# Side-chain swaps in a minibinder against XisI

The starting design was a 90-residue helical minibinder that laid its first two helices against the XisI protein of *Cuspidothrix issatschenkoi*. All structures and binding outcomes described here were predicted computationally, not measured.

Target: MDRIETYRNMIRNALKSYLDISYANANIRNRAAFDSESDQYLIISEGWAEKKHLHSCLIHIEIINGKVWIQCDNTEYGVANELMQSGIPKEDIVLGFHEPNVRQYTGFAVA

Starting design: MSELEKKLAEALLERIEEGEDPEELARWLVQGYKAAGEKTVSVELLRKVKEAIEEVEDEEEKKEQKERFRELLKVLKELRNERAVEEVLQ

Computed backbone of the complex, before any changes:
């Protein structure tokens, strides 16, 4: 299995764990949208708190030029550390929510 | 403060100046600290930004930036940064 397909599997496995999370104070569910043709990996939180419709991105990851970009991460503990623990090298992870000037100081890849 | 934190403070101040939504700004800041292995944002960083806002020359702009900073702190409390917010407000 090539490196990118390995990363796809690691991302899918890491993100699938968020689909079983229960939210005690609301009728909220996490939904996955995984597309390996465009390498887009999303977890969307949606539901209702009484009369208020809730809809937000919990996680957005993409693969660009052989690297794993974290575009959005609203998890409690952070998905970057989870991806590294799965075996994705820090130098292959980009914190896409930072501008390049900040990225060069994080120890993650700049691009 | 680390070099990363200095750059984060500069970026945070610029985003406050540009009027970025406080909720998006708080989540952006928290994401960066989580990726660095930290559970909470730095009190020192928040103080530096607060002090920089106090030095803004235009009074109307200073007032707007103070309000945005106050809203940012409110969201940070909701994102489990209560102690850091309390310390920065002392």
């Amino acid at each position: 299995m090539d490196r990118i397909e390995t990363y796809r599997n690691m991302i899918r496995n890491a993100l699938k764990s968020y689909l079983d999370i229960s939210y005690a104070n609301a009728n909220i569910r996490n939904r996955a949208a995984f597309d390996s043709e465009s390498d887009q990996y999303l977890i969307i939180s949606e539901g209702w708190a009484e009369k208020k419709h809730l809809h937000s991105c919990l996680i957005h990851i993409e693969i660009i030029n052989g690297k794993v970009w974290i575009q959005c991460d609203n998890t409690e503990y952070g998905v970057a550390n989870e991806l590294m623990q799965s075996g994705i090298p820090k130098e292959d992870i980009v914190l896409g929510f930072h501008e390049p000037n900040v990225r060069q100081y994080t120890g993650f890849a700049v691009a | 403060m680390s070099e990363l934190e200095k750059k984060l403070a500069e970026a945070l101040l610029e985003r406050i100046e540009e009027g970025e939504d406080p909720e998006e700004l708080a989540r952006w800041l928290v994401q960066g600290y989580k990726a660095a292995g930290e559970k909470t944002v730095s009190v020192e960083l928040l103080r530096k930004v607060k002090e920089a806002i106090e030095e803004v020359e235009d009074e109307e702009e200073k007032k707007e930036q103070k309000e945005r900073f106050r809203e940012l702190l409110k969201v940070l409390k909701e994102l489990r940064n209560e102690r850091a917010v309390e310390e920065v407000l002392q």

On binder helix 1, Glu3, Leu4 and Lys7 gathered around target Tyr105, while Glu14 lay near the target's like-charged Glu99. On helix 2, Trp28 packed against and hydrogen-bonded to target Phe97 and His98, Gln31 bonded to the backbone of target Asp73, Lys34 bonded to the target backbone at Thr75 and Glu76, and Ala35 rested on target Leu95.

Each design was made by swapping binder residues in the best design so far, called the reference, and was compared with it.

## Phe8 and Asp34

Phenylalanine in place of Leu8, with aspartate in place of Lys34, was computed to be strongly unfavorable. No reliable pose emerged. Aspartate put a negative charge where lysine had lain against target Glu76, suggesting repulsion, although Phe8 may also have contributed.

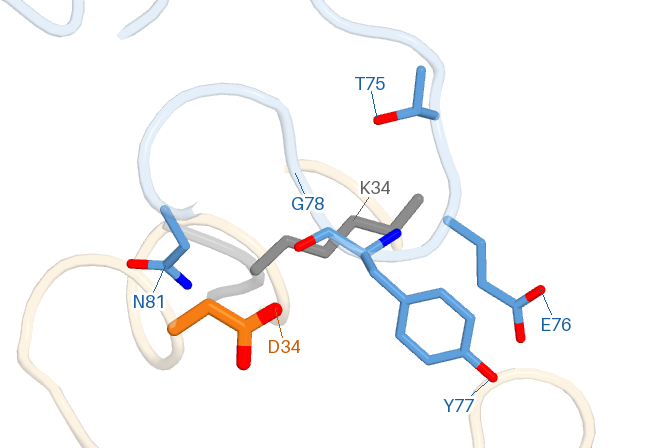
Aspartate (orange) in place of Lys34 (gray), with target Thr75, Glu76 and Asn81 (blue). Only one of the repeated predictions is pictured each time, with dashes for its possible hydrogen bonds; some don't hold up in repeat predictions, and the text doesn't count them.

## Asp31 and Asn34

Aspartate in place of Gln31 and asparagine in place of Lys34 were computed to be highly unfavorable. The binder could not be placed with confidence. Both shorter side chains plausibly fell short of the target backbone that their predecessors had bonded.

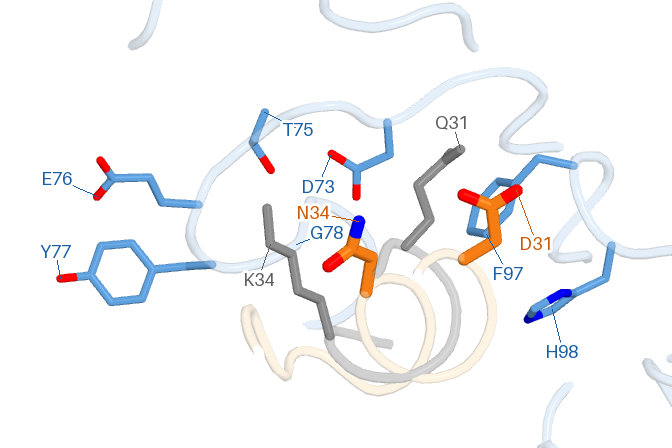
Swaps to Asp31 and Asn34, with target Asp73, Thr75 and Glu76.

## Asn27 and Phe28

With asparagine in place of Arg27 and phenylalanine in place of Trp28, the computed outcome was very unfavorable. The pose became uncertain. Arg27 had only grazed target Asn74, so the likelier cause was phenylalanine's inability to supply tryptophan's hydrogen bonds.

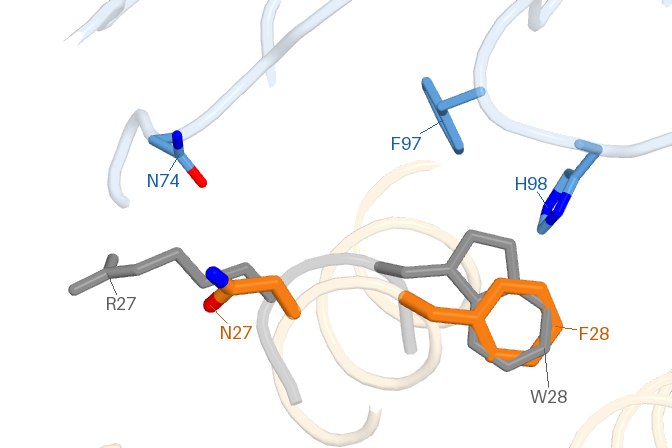
Swaps to Asn27 and Phe28, with target Asn74, Phe97 and His98.

## Asn3 and Arg39

Asparagine in place of Glu3, with arginine in place of Lys39, was computed to be neutral and was not retained. Asn3 still leaned on target Tyr105, and loop position 39 made no lasting contact with either side chain.

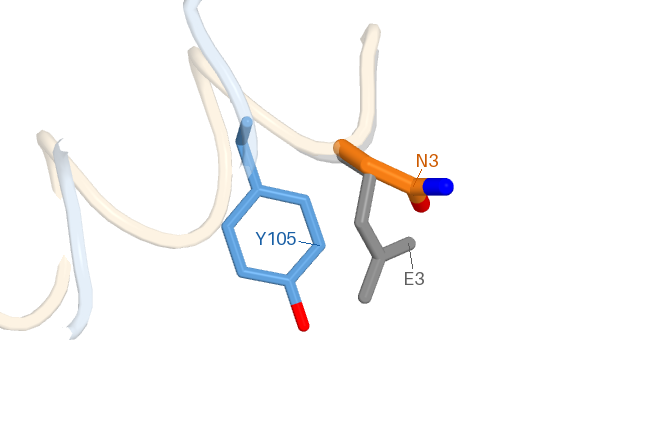
Asparagine in place of Glu3, with target Tyr105.

## His8 and Val35

Histidine in place of Leu8 and valine in place of Ala35 were computed to be strongly unfavorable. No dependable pose was found. Branched valine may have crowded target Leu95 where alanine had fitted, or histidine's ring may have sat poorly near target His98 and Val102.

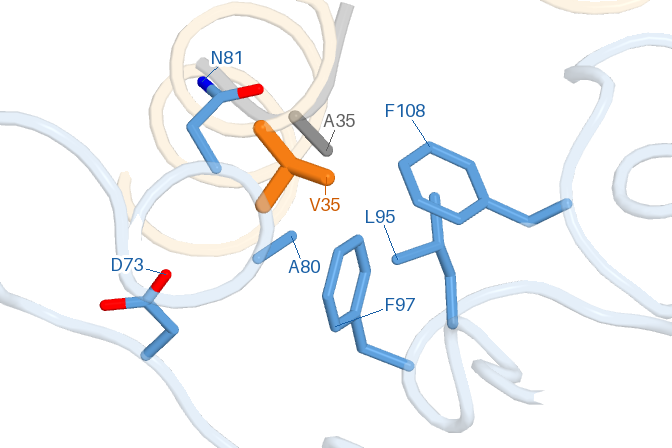
Valine in place of Ala35, overlaid on the reference pose, with target Leu95, Phe97 and Phe108.

## Lys4 and Gln34

The computed effect of lysine in place of Leu4 and glutamine in place of Lys34 was highly unfavorable. Placement was unresolved. The pair removed a hydrophobic partner of target Tyr105 and a positive charge beside target Glu76, and either loss could have mattered.

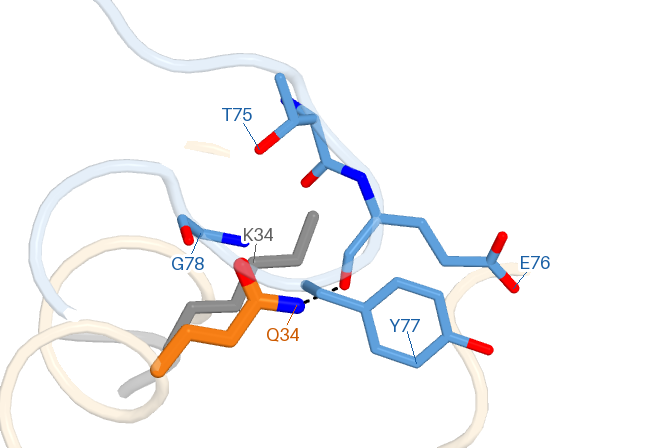
Glutamine in place of Lys34, with target Thr75 and Glu76.

## Phe31 and Arg32

Phenylalanine in place of Gln31, with arginine in place of Gly32, was computed to be very unfavorable. The complex was poorly defined. Phenylalanine's side chain cannot hydrogen-bond to target Asp73, and arginine probably lacked room where glycine had skimmed target Phe97 and His98.

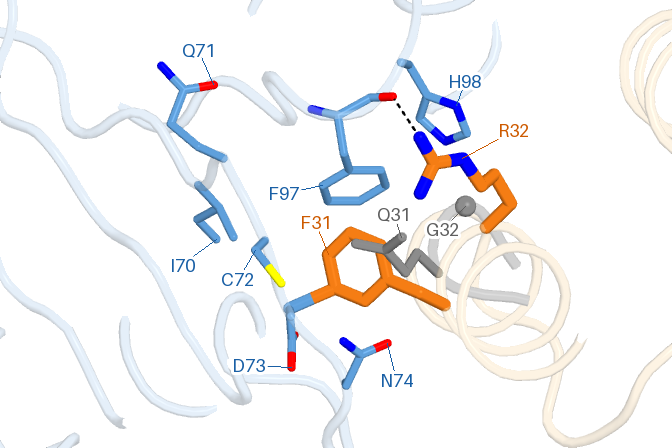
Swaps to Phe31 and Arg32, with target Asp73, Phe97 and His98.

## Ser27 and Phe31

Serine in place of Arg27 and phenylalanine in place of Gln31 gave a strongly unfavorable computed result. Phe31 again coincided with an unreliable pose, this time with Gly32 intact, which suggested that glutamine's bond to the target backbone mattered.

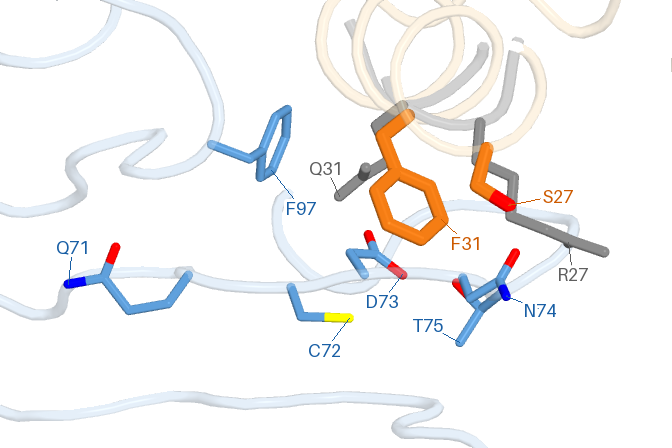
Swaps to Ser27 and Phe31, with target Asp73, Asn74 and Phe97.

## Leu7 and Ile27

Leucine in place of Lys7, with isoleucine in place of Arg27, was computed to be highly unfavorable. No trustworthy arrangement was available to explain why. Branched leucine may have fitted against target Tyr105 less easily than flexible lysine.

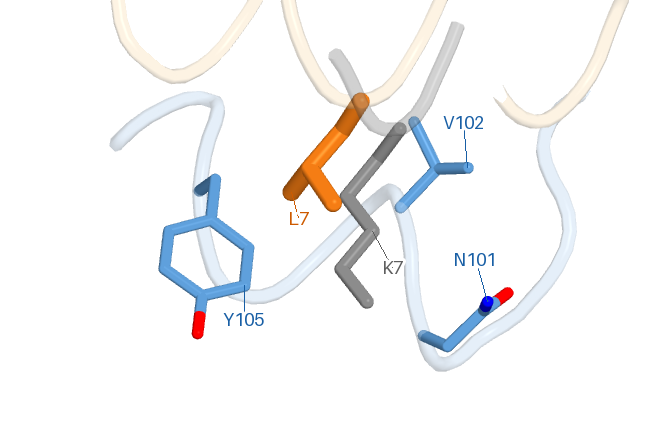
Leucine in place of Lys7, with target Val102 and Tyr105.

## Met4, Lys11, Ser37 and His80

Methionine in place of Leu4, lysine in place of Ala11, serine in place of Gly37 and histidine in place of Arg80 were together computed to be unfavorable. Met4 additionally reached target Thr106, Lys11 formed a salt bridge with target Glu99, and Ser37 bonded to target Asn81. His80 lost only a glancing contact with target Glu76, so the contacts did not explain the decline.

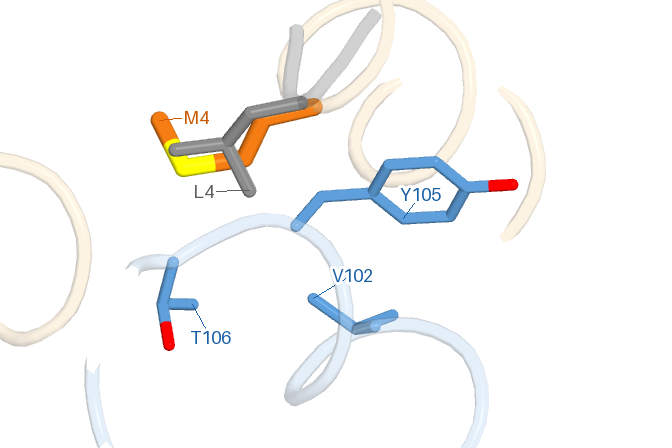
Methionine in place of Leu4, with target Tyr105 and Thr106.

## Tyr4 and Lys31

Tyrosine in place of Leu4 and lysine in place of Gln31 were computed to be unfavorable. Tyr4 bonded to target His98 and spread over target Val102, Tyr105 and Thr106. Lys31 preserved glutamine's packing but lost the bond to the backbone of target Asp73, perhaps outweighing those gains.

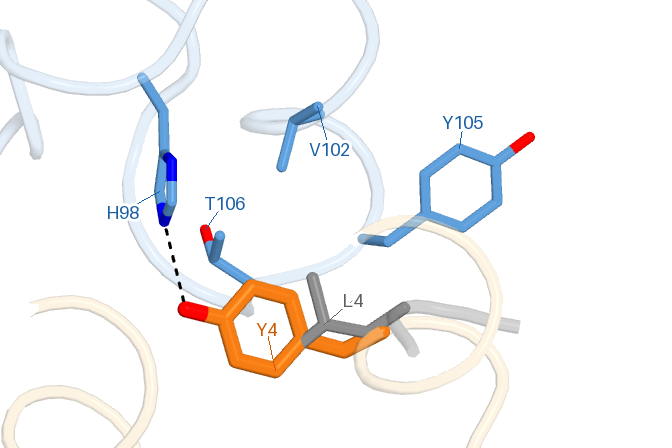
Tyrosine in place of Leu4, with target His98, Val102, Tyr105 and Thr106.

## Trp3 and Leu7

For tryptophan in place of Glu3 and leucine in place of Lys7, the computed outcome was very unfavorable. The binder's position became doubtful. Both original residues had touched target Tyr105, and this second setback with Leu7 hinted at crowding there.

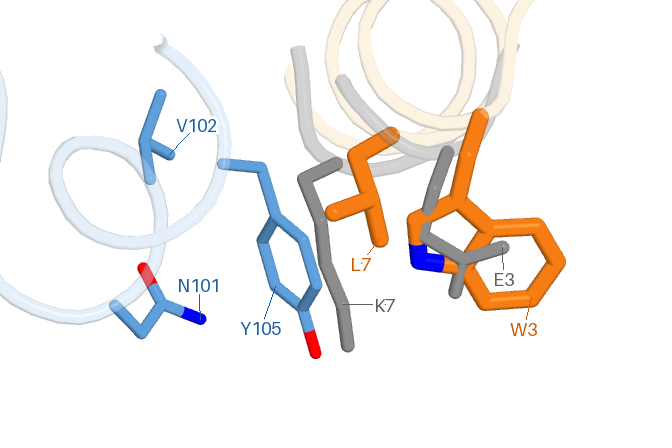
Swaps to Trp3 and Leu7, with target Val102 and Tyr105.

## Arg31 and Gln74

Arginine in place of Gln31, with glutamine in place of Lys74, was computed to be neutral, leaving the reference unchanged. Unlike lysine, Arg31 kept the bond to the backbone of target Asp73, supporting that bond's importance. Binder position 74, on helix 4, had no persistent target contact.

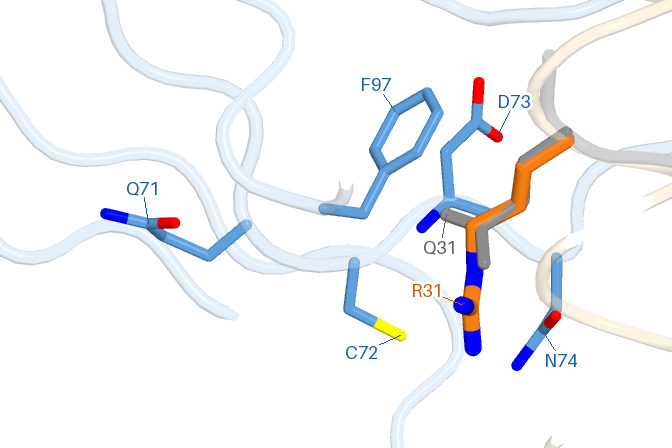
Arginine in place of Gln31, with target Asp73 and Phe97.

## Gln4 and Met15

Glutamine in place of Leu4 and methionine in place of Arg15 were computed to be strongly unfavorable. No convincing pose remained. Polar glutamine may have packed poorly against target Tyr105, although removing Arg15, which had brushed target Phe97, could also have counted.

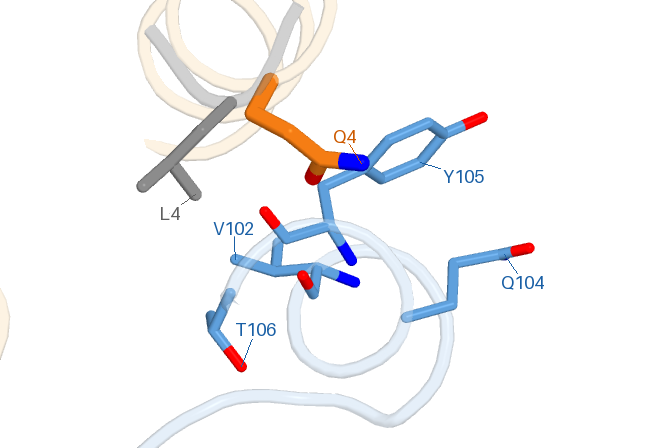
Glutamine in place of Leu4, overlaid on the reference pose, with target Tyr105 and Thr106.

## Tyr28 and Gln36

Tyrosine in place of Trp28, with glutamine in place of Ala36, was computed to be favorable, and this design became the reference. Tyr28 gave up the bond to the backbone of target Phe97 but kept the aromatic packing and the bond to target His98. Gln36 bonded to the backbone of target Thr106, where alanine had made no stable contact. Either swap could have supplied the gain.

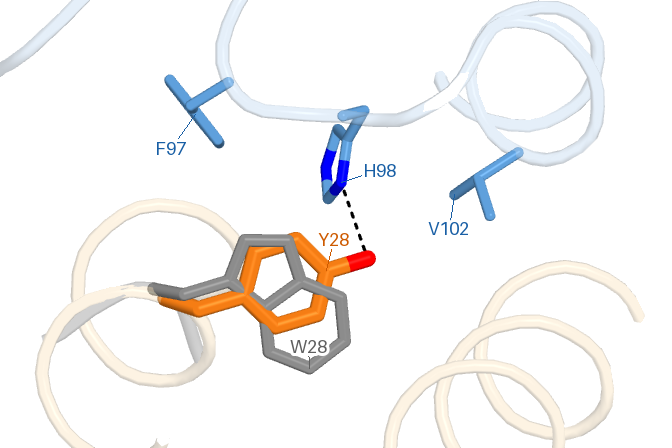
Tyrosine in place of Trp28, with target Phe97 and His98.

## Ala7 and Ala72

Alanine in place of both Lys7 and Leu72 was computed to be favorable, and both swaps were carried forward. Ala7 touched target Val102 as well as Tyr105, while binder position 72 stayed outside the interface.

Elsewhere, Leu8 met target Val102, and target Glu99 gained a salt bridge from Arg15 and a hydrogen bond from Tyr28 while escaping binder Glu14. Leu4 lost its packing with target Thr106, as did Tyr28 with target Phe97. The smaller side chains may have let helix 1 settle differently.

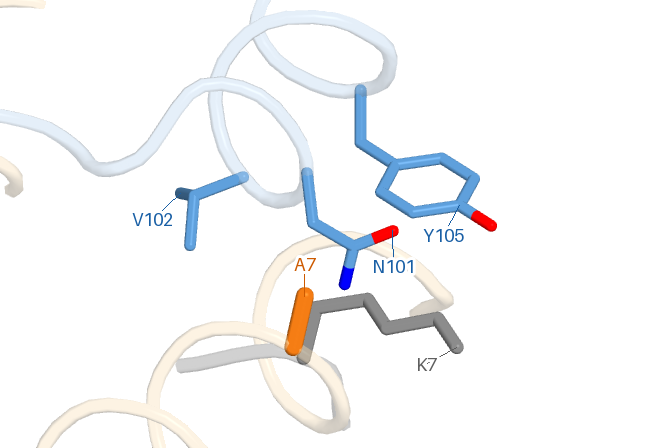
Alanine in place of Lys7, with target Val102 and Tyr105.

## Phe28 and Glu31

Phenylalanine in place of Tyr28 and glutamate in place of Gln31 were computed to be highly unfavorable. Lacking the hydroxyl, Phe28 lost the bonds to target His98 and Glu99, while Glu31 lost target Asp73. Salt bridges from Arg15 to target Glu99 and from Arg80 to target Glu76 also disappeared. Removing hydrogen-bond donors probably loosened the wider interface.

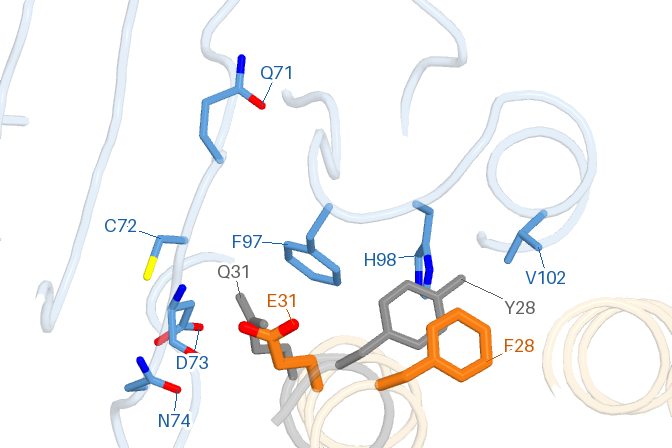
Swaps to Phe28 and Glu31, with target Asp73, Phe97 and His98.

## Val4 and Glu32

Valine in place of Leu4, with glutamate in place of Gly32, gave a very unfavorable computed result. Val4 added contact with target Thr106, and Glu32 bonded to target His98. However, target Glu99 lost its bonds to binder Arg15 and Tyr28 and again lay near binder Glu14, suggesting that the new contacts displaced better ones.

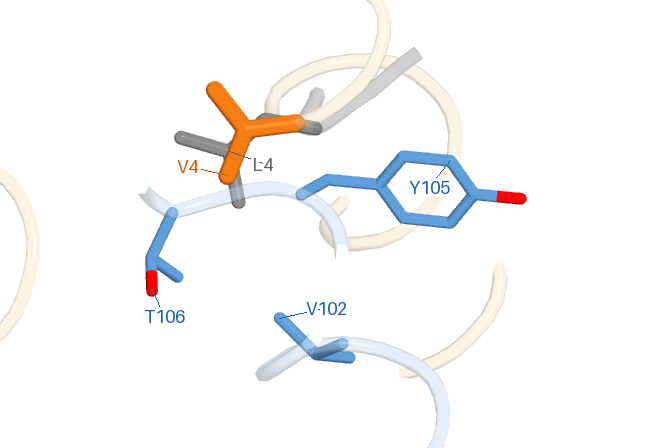
Valine in place of Leu4, with target Tyr105 and Thr106.

## Lys3, Glu8, Asp24 and Arg34

Lysine in place of Glu3, glutamate in place of Leu8, aspartate in place of Glu24 and arginine in place of Lys34 were computed to be favorable, and all were kept. Lys3 stayed against target Tyr105, position 8 shifted from target Val102 to His98, and Asp24 remained unengaged. Arg34 preserved the positive charge beside target Glu76 and the bond to target Thr75, while its backbone bonded to target Asn81. Leu4 regained target Thr106. No single swap could be credited.

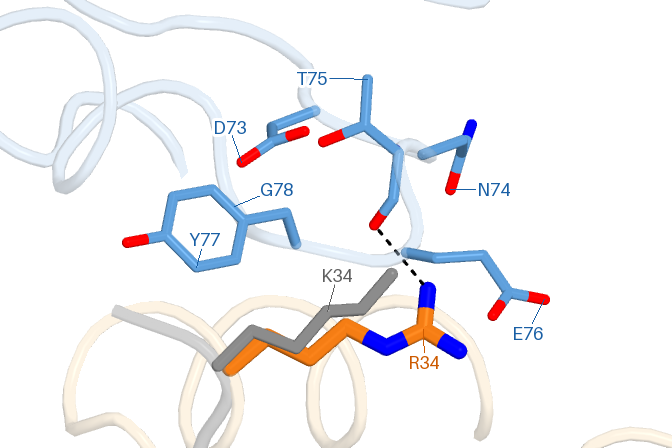
Arginine in place of Lys34, with target Thr75 and Glu76.

## The accumulated swaps

This last design was the best overall, computed to be far more favorable than the start, with a confidently predicted interface. It carried Lys3, Ala7, Glu8, Asp24, Tyr28, Arg34, Gln36 and Ala72.

Final design: MSKLEKAEAEALLERIEEGEDPEDLARYLVQGYRAQGEKTVSVELLRKVKEAIEEVEDEEEKKEQKERFREALKVLKELRNERAVEEVLQ

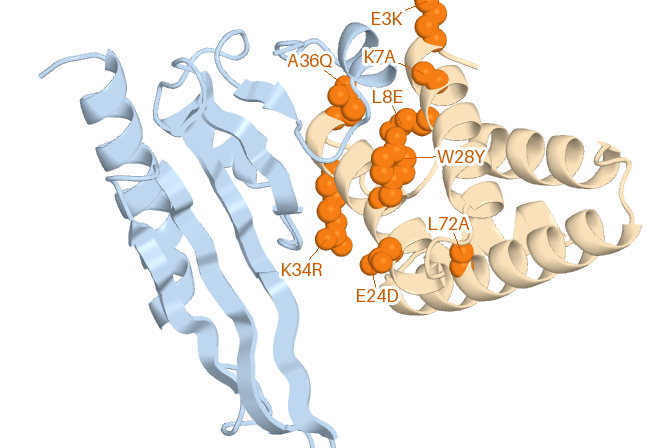
The final complex, with the target pale blue, the binder pale orange and the changed side chains as orange spheres.

## What the predictions favored

Because swaps always came in groups, these preferences are inferences. On binder helix 2, the predictions favored an aromatic hydrogen-bond donor at 28 for target His98 and Glu99, glutamine or arginine at 31 for the backbone of target Asp73, and a long, positive side chain at 34 for target Thr75 and Glu76. Glutamine at 36 suited the backbone of target Thr106, and positions 32 and 35 fared best left small.

On helix 1, they favored leucine at 4 and alanine at 7 against the target helix bearing Val102 and Tyr105, whereas position 3 accepted several polar residues. Binder Arg15 and the loop residue Arg80 complemented target Glu99 and Glu76, respectively.

The predictions argued against leucine at 7, rings at 8, phenylalanine at 28 or 31, and acidic residues at 31, 32 or 34. Added contacts did not help when existing hydrogen bonds to target Asp73 or Glu99 were lost.